The starting design was a 64-residue minibinder that rested two helices against a VRR-NUC domain-containing protein from Pedobacter.

Target sequence: MREKKQSEDDFQKECVRWIELQYPKLLVHHSPNGGKRNAREALKFKKMGTRAGCPDLMIYKKSKQYAGLAIELKVGTNGTTENQDLFLAELTANGWYCIVIRKMDIFMQTVKEYMSDAI

Starting binder: NEEKLKFHLKHFKKKLKSVKEYYKNNPEKYKSLDSKETFKYRVLNAKDQIKFLTRALKRRARAQ

The two are predicted to dock like this:
């Protein structure tokens, strides 16, 4: 029978591969917020402007209606954290289209619709 | 801007309703496990959007 569900990292890699092939000139950015940090390093990065909850993929391309596209990726039924919710809400308040996506076909359709101003 | 938050909340509430209605009215399009999973995640994604927008509006109301 089919193997089990991919990790969030694997899903993100698949999304990035597809979007880079389909839209090779599109500015797509992932800000890494992972990795172990001791308390001193965490404080340093916070003072330098690192902020919890940044969406997985930021697409810096305006559309007719929106300033940009921000995508939080999840696998299965994993929920968004409070920090993610607040970050997404502030982007929305500043004119971004923000969406949580859990499946590759939904990701592909969302990006195509955004790029064609169908959203 | 609070107006954009309210607009998006209304948008995703409408989207949640339309996704559910489409599923109910088009069972032939949802016969495969993959298509059923897509429906499940469209519903869950809309609920996520409603959640974070509702939270944001509540926080702004308390701060007034």
């Amino acid at each position: 029978m089919r193997e089990k569900k991919q990790s969030e990292d694997d899903f993100q890699k698949e999304c990035v591969r597809w979007i880079e092939l389909q839209y090779p000139k599109l500015l797509v950015h992932h800000s890494p917020n992972g990795g172990k940090r001791n308390a001193r390093e965490a404080l340093k990065f916070k003072k330098m402007g690192t902020r919890a909850g940044c969406p997985d993929l930021m697409i810096y391309k305006k559309s007719k209606q929106y300033a940009g596209l921000a995508i939080e990726l999840k696998v299965g039924t994993n929920g968004t954290t409070e920090n993610q919710d607040l970050f997404l809400a502030e982007l929305t308040a500043n004119g971004w289209y923000c969406i949580v996506i859990r499946k590759m076909d939904i990701f592909m359709q969302t990006v195509k619709e955004y790029m064609s101003d169908a959203i | 801007n609070e107006e954009k938050l309210k607009f998006h909340l209304k948008h995703f509430k409408k989207k949640l309703k339309s996704v559910k209605e489409y599923y109910k009215n088009n069972p032939e399009k949802y016969k495969s496990l993959d298509s059923k999973e897509t429906f499940k995640y469209r519903v869950l994604n809309a609920k996520d959007q409603i959640k974070f927008l509702t939270r944001a509006l509540k926080r702004r109301a308390r701060a007034q």

Binder helix 1 placed Leu5 against target Ala89, Thr92 and Ala93. Helix 2 made most of the contacts, crossing the target strand around Val100 and the following loop. Its Asp34 and Asp48 paired with target Lys103 and Arg102, while its Lys51, Arg55, Arg59 and Arg60 faced an acidic target helix bearing Glu82, Asp85 and Glu90. Throughout, residues numbered above 64 belong to the target, and the others named belong to the binder.

All structures and outcomes here are a prediction model's view of the interface, with nothing measured in a lab. Each trial was built on the current lead and compared with it, and only improvements were carried forward.

## Trial 1: T38H, Y41S

Binder Thr38 hydrogen-bonded to target Lys103 and Asp105, and Tyr41 lay against Gly76, Arg102 and Lys103. Replacing them with histidine and serine was predicted to impair binding. The variant could not be placed reliably. Losing the broad tyrosine ring or crowding the threonine site could each have been responsible.

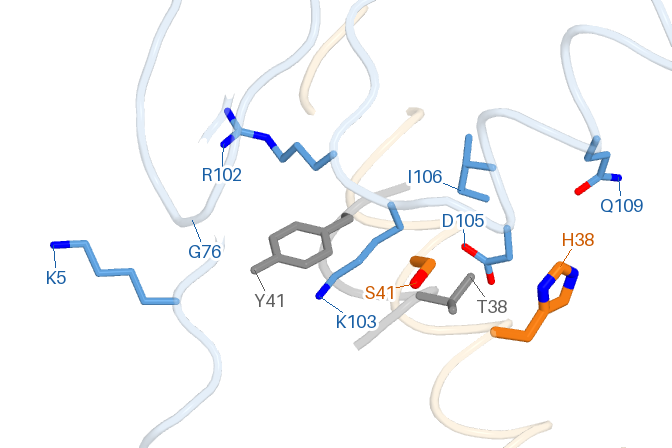
T38H and Y41S near target Gly76, Arg102, Lys103 and Asp105, with old side chains gray, new ones orange and target residues blue. These views use one predicted model apiece and draw its polar contacts as dashes; the description keeps to bonds found in a majority of the models.

## Trial 2: F12W, L44I, L53F

These replacements changed Phe12, which touched target Tyr97, Leu44, on Thr77 and Arg102, and Leu53, on Thr92. The predicted effect was strongly negative, and no dependable pose emerged. All three stayed hydrophobic, so size or shape was probably the problem.

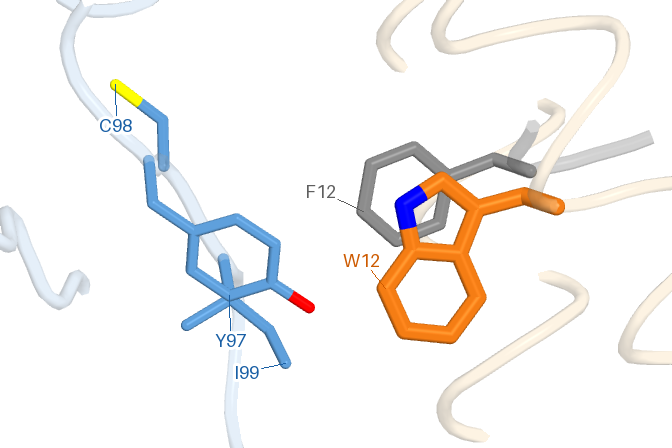
F12W beside target Tyr97, Cys98 and Ile99.

## Trial 3: H8A

Binder His8 sat against target Tyr66 and Thr92. Trimming it to alanine was predicted to improve binding, and this became the current lead.

Ala8 only grazed Thr92 and Ala93, but the binder shifted. Phe12 moved from target Tyr97 to Thr92, and Lys4 and Thr38 gained hydrogen bonds to Asn94 and Gln109, respectively. Removing the ring may have let the helices settle more comfortably.

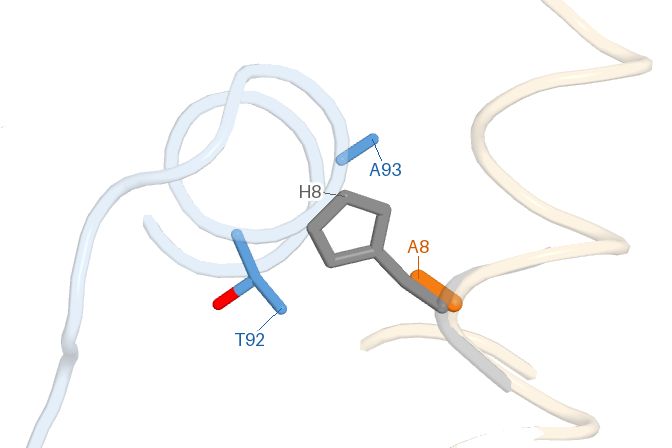
H8A near target Thr92 and Ala93, with the old binder overlaid on the new pose.

## Trial 4: E37D

Glu37, now in a salt bridge with target Lys103, was shortened to aspartate. By the model, the variant was less likely to bind. Asp37 held no lasting target contact, although Tyr41 gained one with Ile99. Since the charge was unchanged, lost reach was the likely cause.

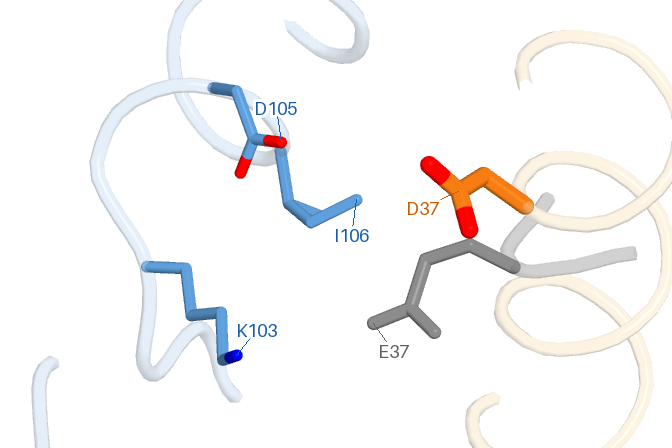
E37D with target Lys103, Asp105 and Ile106.

## Trial 5: L5Q

Glutamine replaced Leu5, which nestled against target Ala89 and Ala93. This was predicted to weaken binding sharply. Gln5 merely brushed those alanines and Glu90. Alanine methyl groups offer an amide no hydrogen-bond partner, so this patch probably suited leucine's nonpolar branch far better.

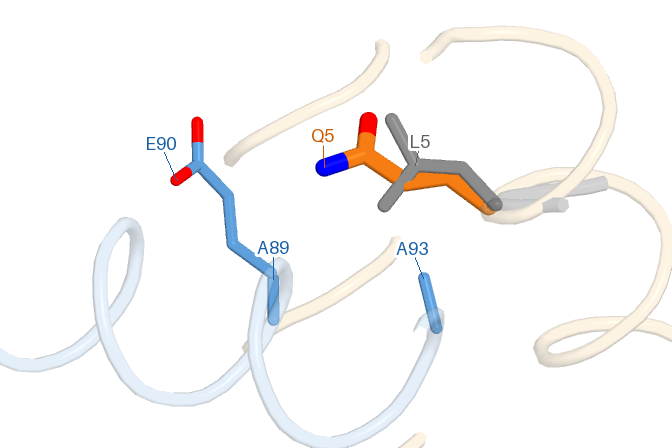
L5Q facing target Ala89, Glu90 and Ala93.

## Trial 6: L5K, E37R, K51Y

Before these replacements, Leu5 covered the same target alanines, Glu37 paired with Lys103, and Lys51 lightly touched Thr80 and Asp85. Together they were predicted to impair binding severely. The model found no convincing placement. Plausibly, a charge on the alanine patch and an arginine beside Lys103 were both unfavorable.

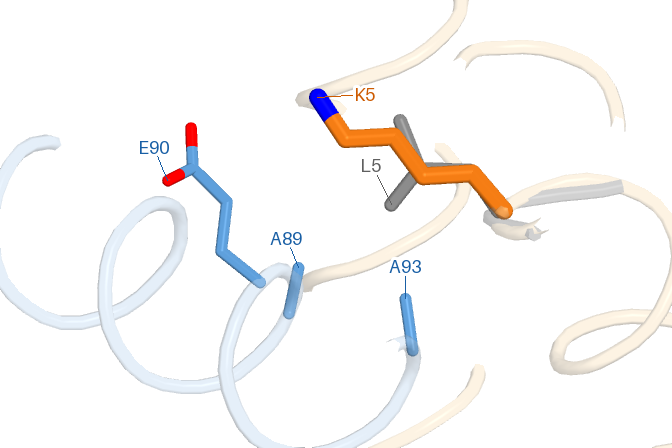
L5K near target Ala89, Glu90 and Ala93, with the variant overlaid on the earlier pose.

## Trial 7: E37Q, N45D

This pair moved a negative charge along helix 2. Glu37 had paired with target Lys103, while Asn45 hydrogen-bonded to Tyr97 and touched Ile99. The predicted effect was positive, and both replacements entered the current lead.

In a shifted pose, Asp45 lay against target Val100 and Ile101 and held Arg102 by both a salt bridge and a backbone hydrogen bond. Gln37 still reached Lys103, and binder His11 gained a hydrogen bond to Tyr97. The acid seemed well placed by Arg102, though neither replacement was tested alone.

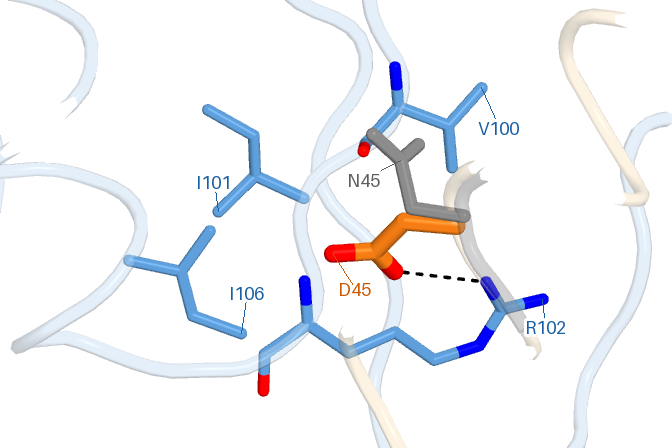
N45D by target Val100, Ile101 and Arg102, with the old binder overlaid on the new pose.

## Trial 8: L5F, A8P, F12Y

In helix 1, Leu5 contacted target Ala89, Thr92 and Ala93, Ala8 skimmed Thr92, and Phe12 was back on Tyr97. Replacing all three made the design much less likely to bind, by the model.

Phe5 still covered the alanines, but Pro8 and Tyr12 made only faint contacts, the pose moved, and His11 lost Tyr97. Proline may have distorted the helix, although the larger aromatics could also have contributed.

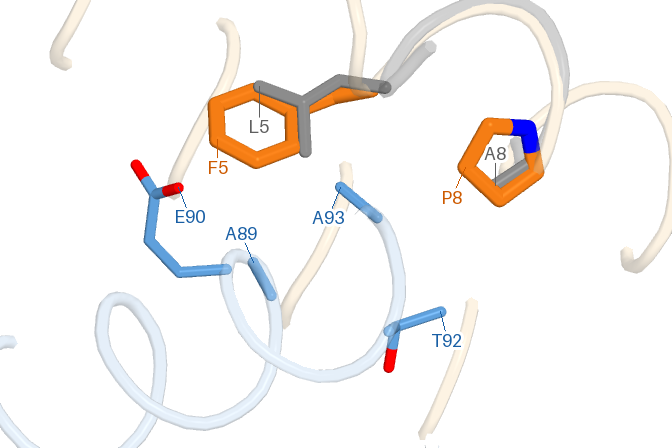
L5F and A8P near target Ala89, Thr92 and Ala93, with the old binder overlaid on the new pose.

## Trial 9: N1G, K4A, Q49S

Each replacement here was smaller than the original. Asn1 shared a backbone hydrogen bond with target Ala93, Lys4 touched Ala93 and Gly95, and Gln49 lay on Ile99 and bonded to Val100's backbone. The set was predicted to strengthen binding and became the current lead.

Gly1 kept the backbone bond, which needs no side chain, Ala4 stayed on Ala93, and Ser49 scarcely reached the strand. These contacts did not explain the gain.

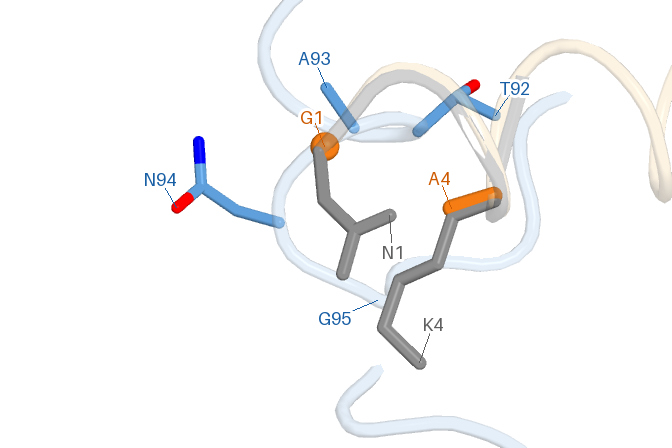
N1G and K4A beside target Thr92, Ala93, Asn94 and Gly95.

## Trial 10: S49N, R55K

Ser49 hovered at the target strand, while Arg55 touched Glu82 and paired with Asp85. Changing them to asparagine and lysine had a negative predicted effect.

Asn49 bonded to Val100's backbone and Lys55 bridged both acids, but binder Asp34 and Gln37 lost contacts with target Lys103. Those distant losses may have outweighed the local gains.

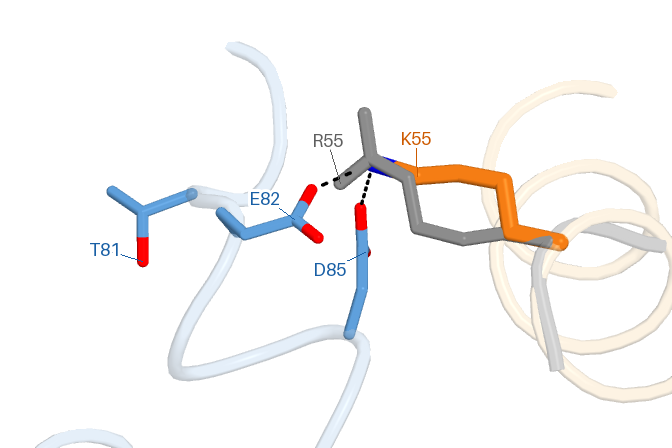
R55K with target Thr81, Glu82 and Asp85.

## Trial 11: F7H, F12H

Histidines replaced Phe7, which grazed target Tyr66, and Phe12, which rested on Tyr97 and Ile99. Predicted binding was essentially unchanged. His7 remained peripheral, and His12 kept the packing and added a hydrogen bond to Cys98's backbone, while Arg60 lost its salt bridge with Glu90. Gain and loss may have cancelled.

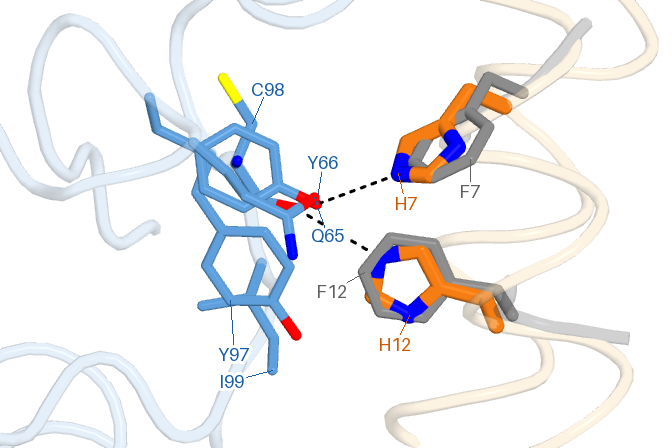
F7H and F12H near target Tyr66, Tyr97, Cys98 and Ile99.

## Trial 12: F7H

Phe7, at the fringe by target Tyr66, was now replaced alone. The predicted effect was neutral. His7 only brushed Gln65 and Tyr66, suggesting that neither ring contributed much directly.

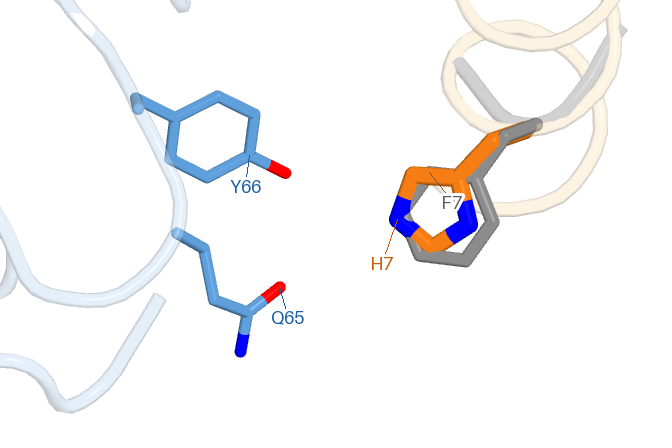
F7H beside target Gln65 and Tyr66.

## Trial 13: F12H, R42K

Phe12 lay on target Tyr97 and Ile99, and Arg42 touched Ile106 and hydrogen-bonded to Gln109. With both replaced, the design was about as likely to bind, by the model. His12 and Lys42 preserved those contacts, apparently serving as adequate substitutes, and His12 again bonded to Cys98.

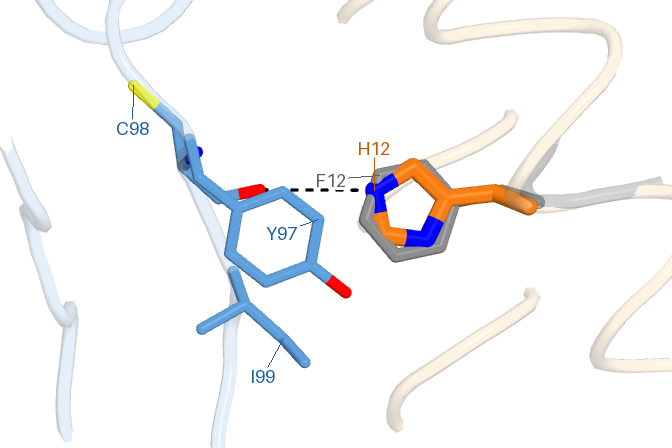
F12H against target Tyr97, Cys98 and Ile99.

## Trial 14: F7H, R42K

This trial combined the replacements of Phe7, near target Tyr66, and Arg42, on Ile106 and Gln109. The pair was predicted to weaken binding greatly. No trustworthy pose emerged, so contacts could not explain it. Both had appeared in neutral variants, a warning against assuming that tolerated replacements combine safely.

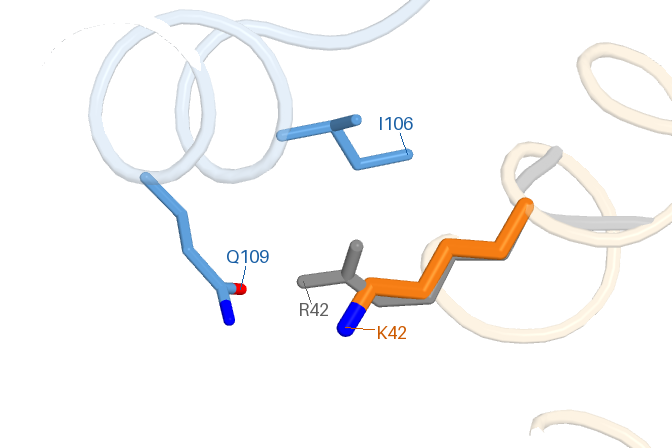
R42K near target Ile106 and Gln109, with the variant overlaid on the earlier pose.

## Trial 15: Y41Q, D45M

Tyr41 spanned target Gly76, Arg102 and Lys103, and Asp45 gripped Arg102. Substituting glutamine and methionine was predicted to impair binding heavily. Gln41 touched only Lys103 and Met45 only Ile99, while Asp34 and Thr38 lost their polar bonds to Lys103. The hold on this basic loop had probably depended on the ring, the acid or both.

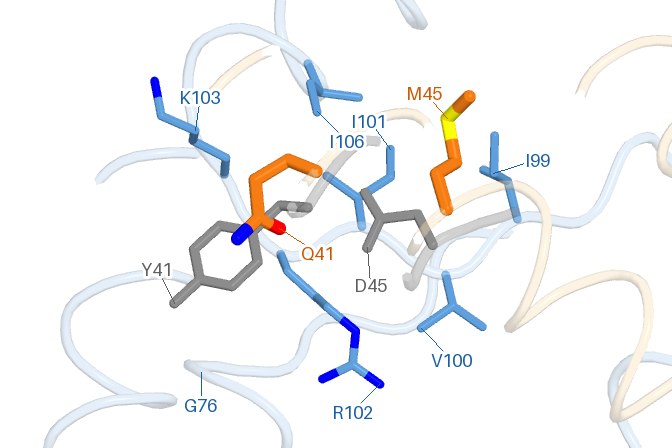
Y41Q and D45M among target Gly76, Ile99, Arg102 and Lys103.

## Trial 16: L16K, V19A, R42K

Leu16 and Val19 had no stable target contact, whereas Arg42 met Ile106 and Gln109. Replacing them left predicted binding about the same. Lys16 and Ala19 stayed off the interface, likely explaining their tolerance, and Lys42 kept Ile106 but lacked the Gln109 bond.

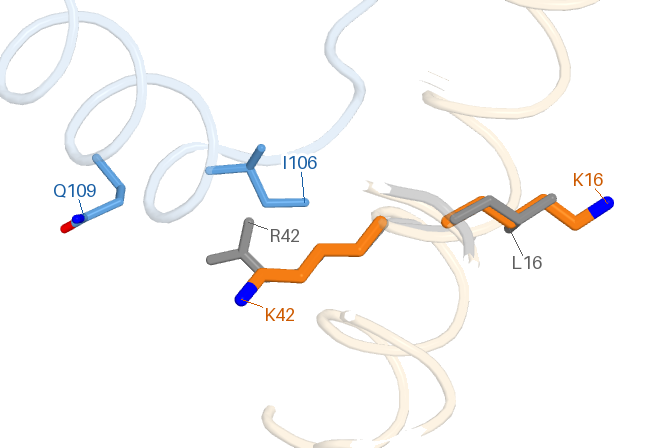
L16K and R42K, shown with target Ile106 and Gln109.

## Trial 17: D45M, D48Y

Both binder aspartates sat on target Val100 and formed salt bridges with Arg102. Exchanging them for large neutral residues had a strongly negative predicted effect. Met45 touched Tyr97 and Tyr48 touched Val100, while Lys51 lost its links to Asp85 and the Thr80 backbone. Depriving Arg102 of both acidic partners was the likely cost.

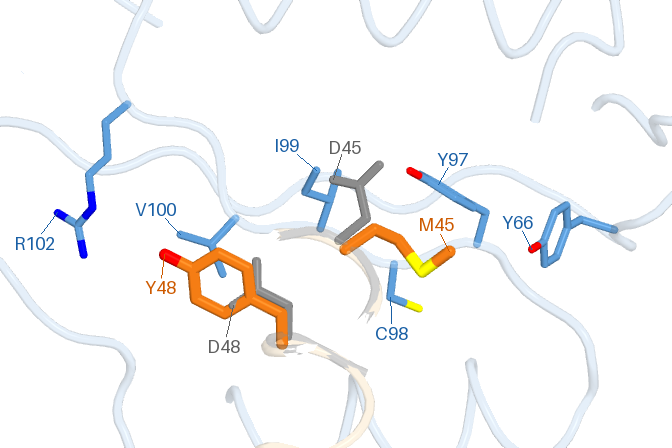
D45M and D48Y near target Tyr97, Val100 and Arg102, with the old binder overlaid on the new pose.

## Trial 18: D48E, K51F

Asp48 paired with target Arg102, and Lys51 bonded to Thr80 and Asp85. With glutamate and phenylalanine there, the model judged binding far less likely and gave no clear pose. Phenylalanine cannot make lysine's polar bonds, and the longer acid may have fitted poorly, but their effects were not separated.

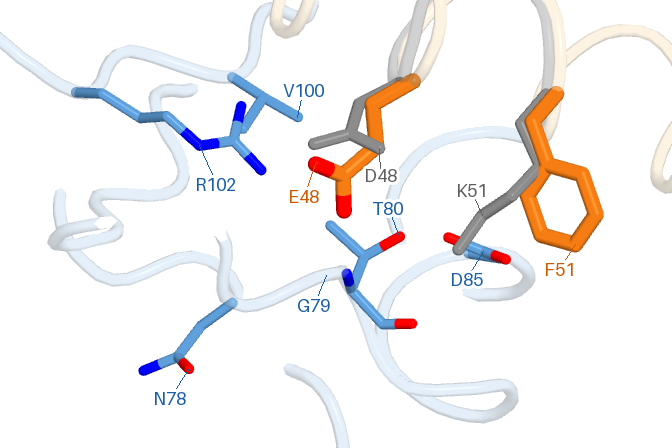
D48E and K51F near target Thr80, Asp85 and Arg102, with the variant overlaid on the earlier pose.

## Trial 19: F12Y, Y41D

Phe12, on target Tyr97 and Ile99, gained a hydroxyl, and Tyr41, on Gly76, Arg102 and Lys103, became aspartate. This was predicted to weaken binding substantially, and the placement was uncertain. Even beside basic residues, a short acid perhaps could not replace a ring's packing, though Tyr12 may have shared the blame.

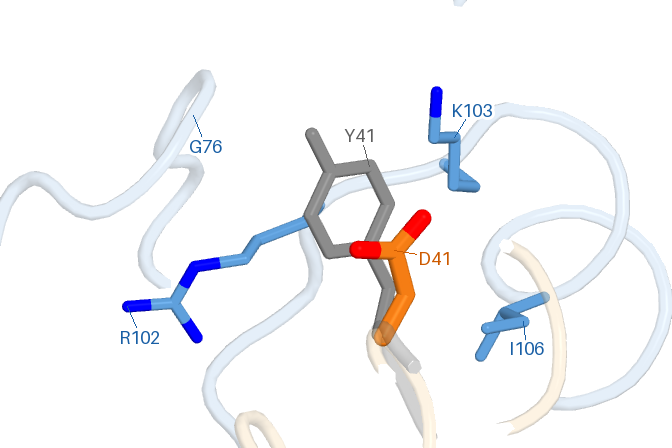
Y41D beside target Gly76, Arg102 and Lys103.

## What the predictions favor

The best design came from trial 9 and carried N1G, K4A, H8A, E37Q, N45D and Q49S. By the model, it was far more likely to bind than the start.

Final binder: GEEALKFALKHFKKKLKSVKEYYKNNPEKYKSLDSKQTFKYRVLDAKDSIKFLTRALKRRARAQ

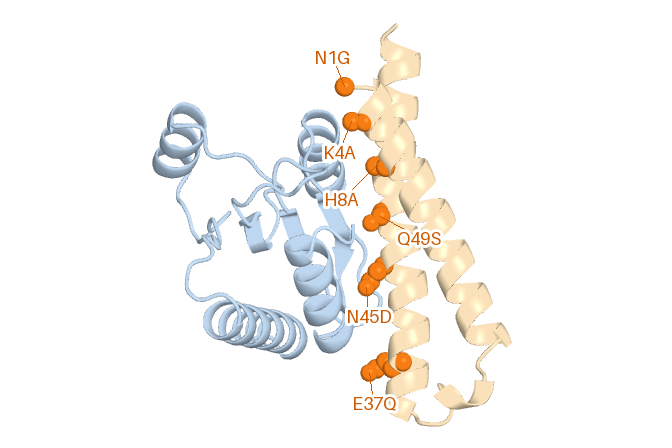
The final complex, with the target pale blue, the binder pale orange and side chains that differ from the start as orange spheres.

At the target's Arg102 and Lys103 loop, the predictions favor short acids at binder positions 45 and 48, an aromatic ring at 41, and enough length at 37 to reach Lys103. Along the target's acidic helix, they favor keeping basic residues at 51, 55, 59 and 60, with Phe52 packed alongside. Much of this rests on grouped replacements or modelled contacts alone.

Single replacements gave clearer evidence for leucine at 5, on target Ala89 and Ala93, and a small alanine at 8. Position 12 accepted phenylalanine or histidine against Tyr97 and Ile99. The predictions argue against a polar residue at 5, shortening 37, stripping the ring from 41 or the acids from 45 and 48, and probably proline within helix 1. Even mild replacements need checking together, as F7H with R42K showed.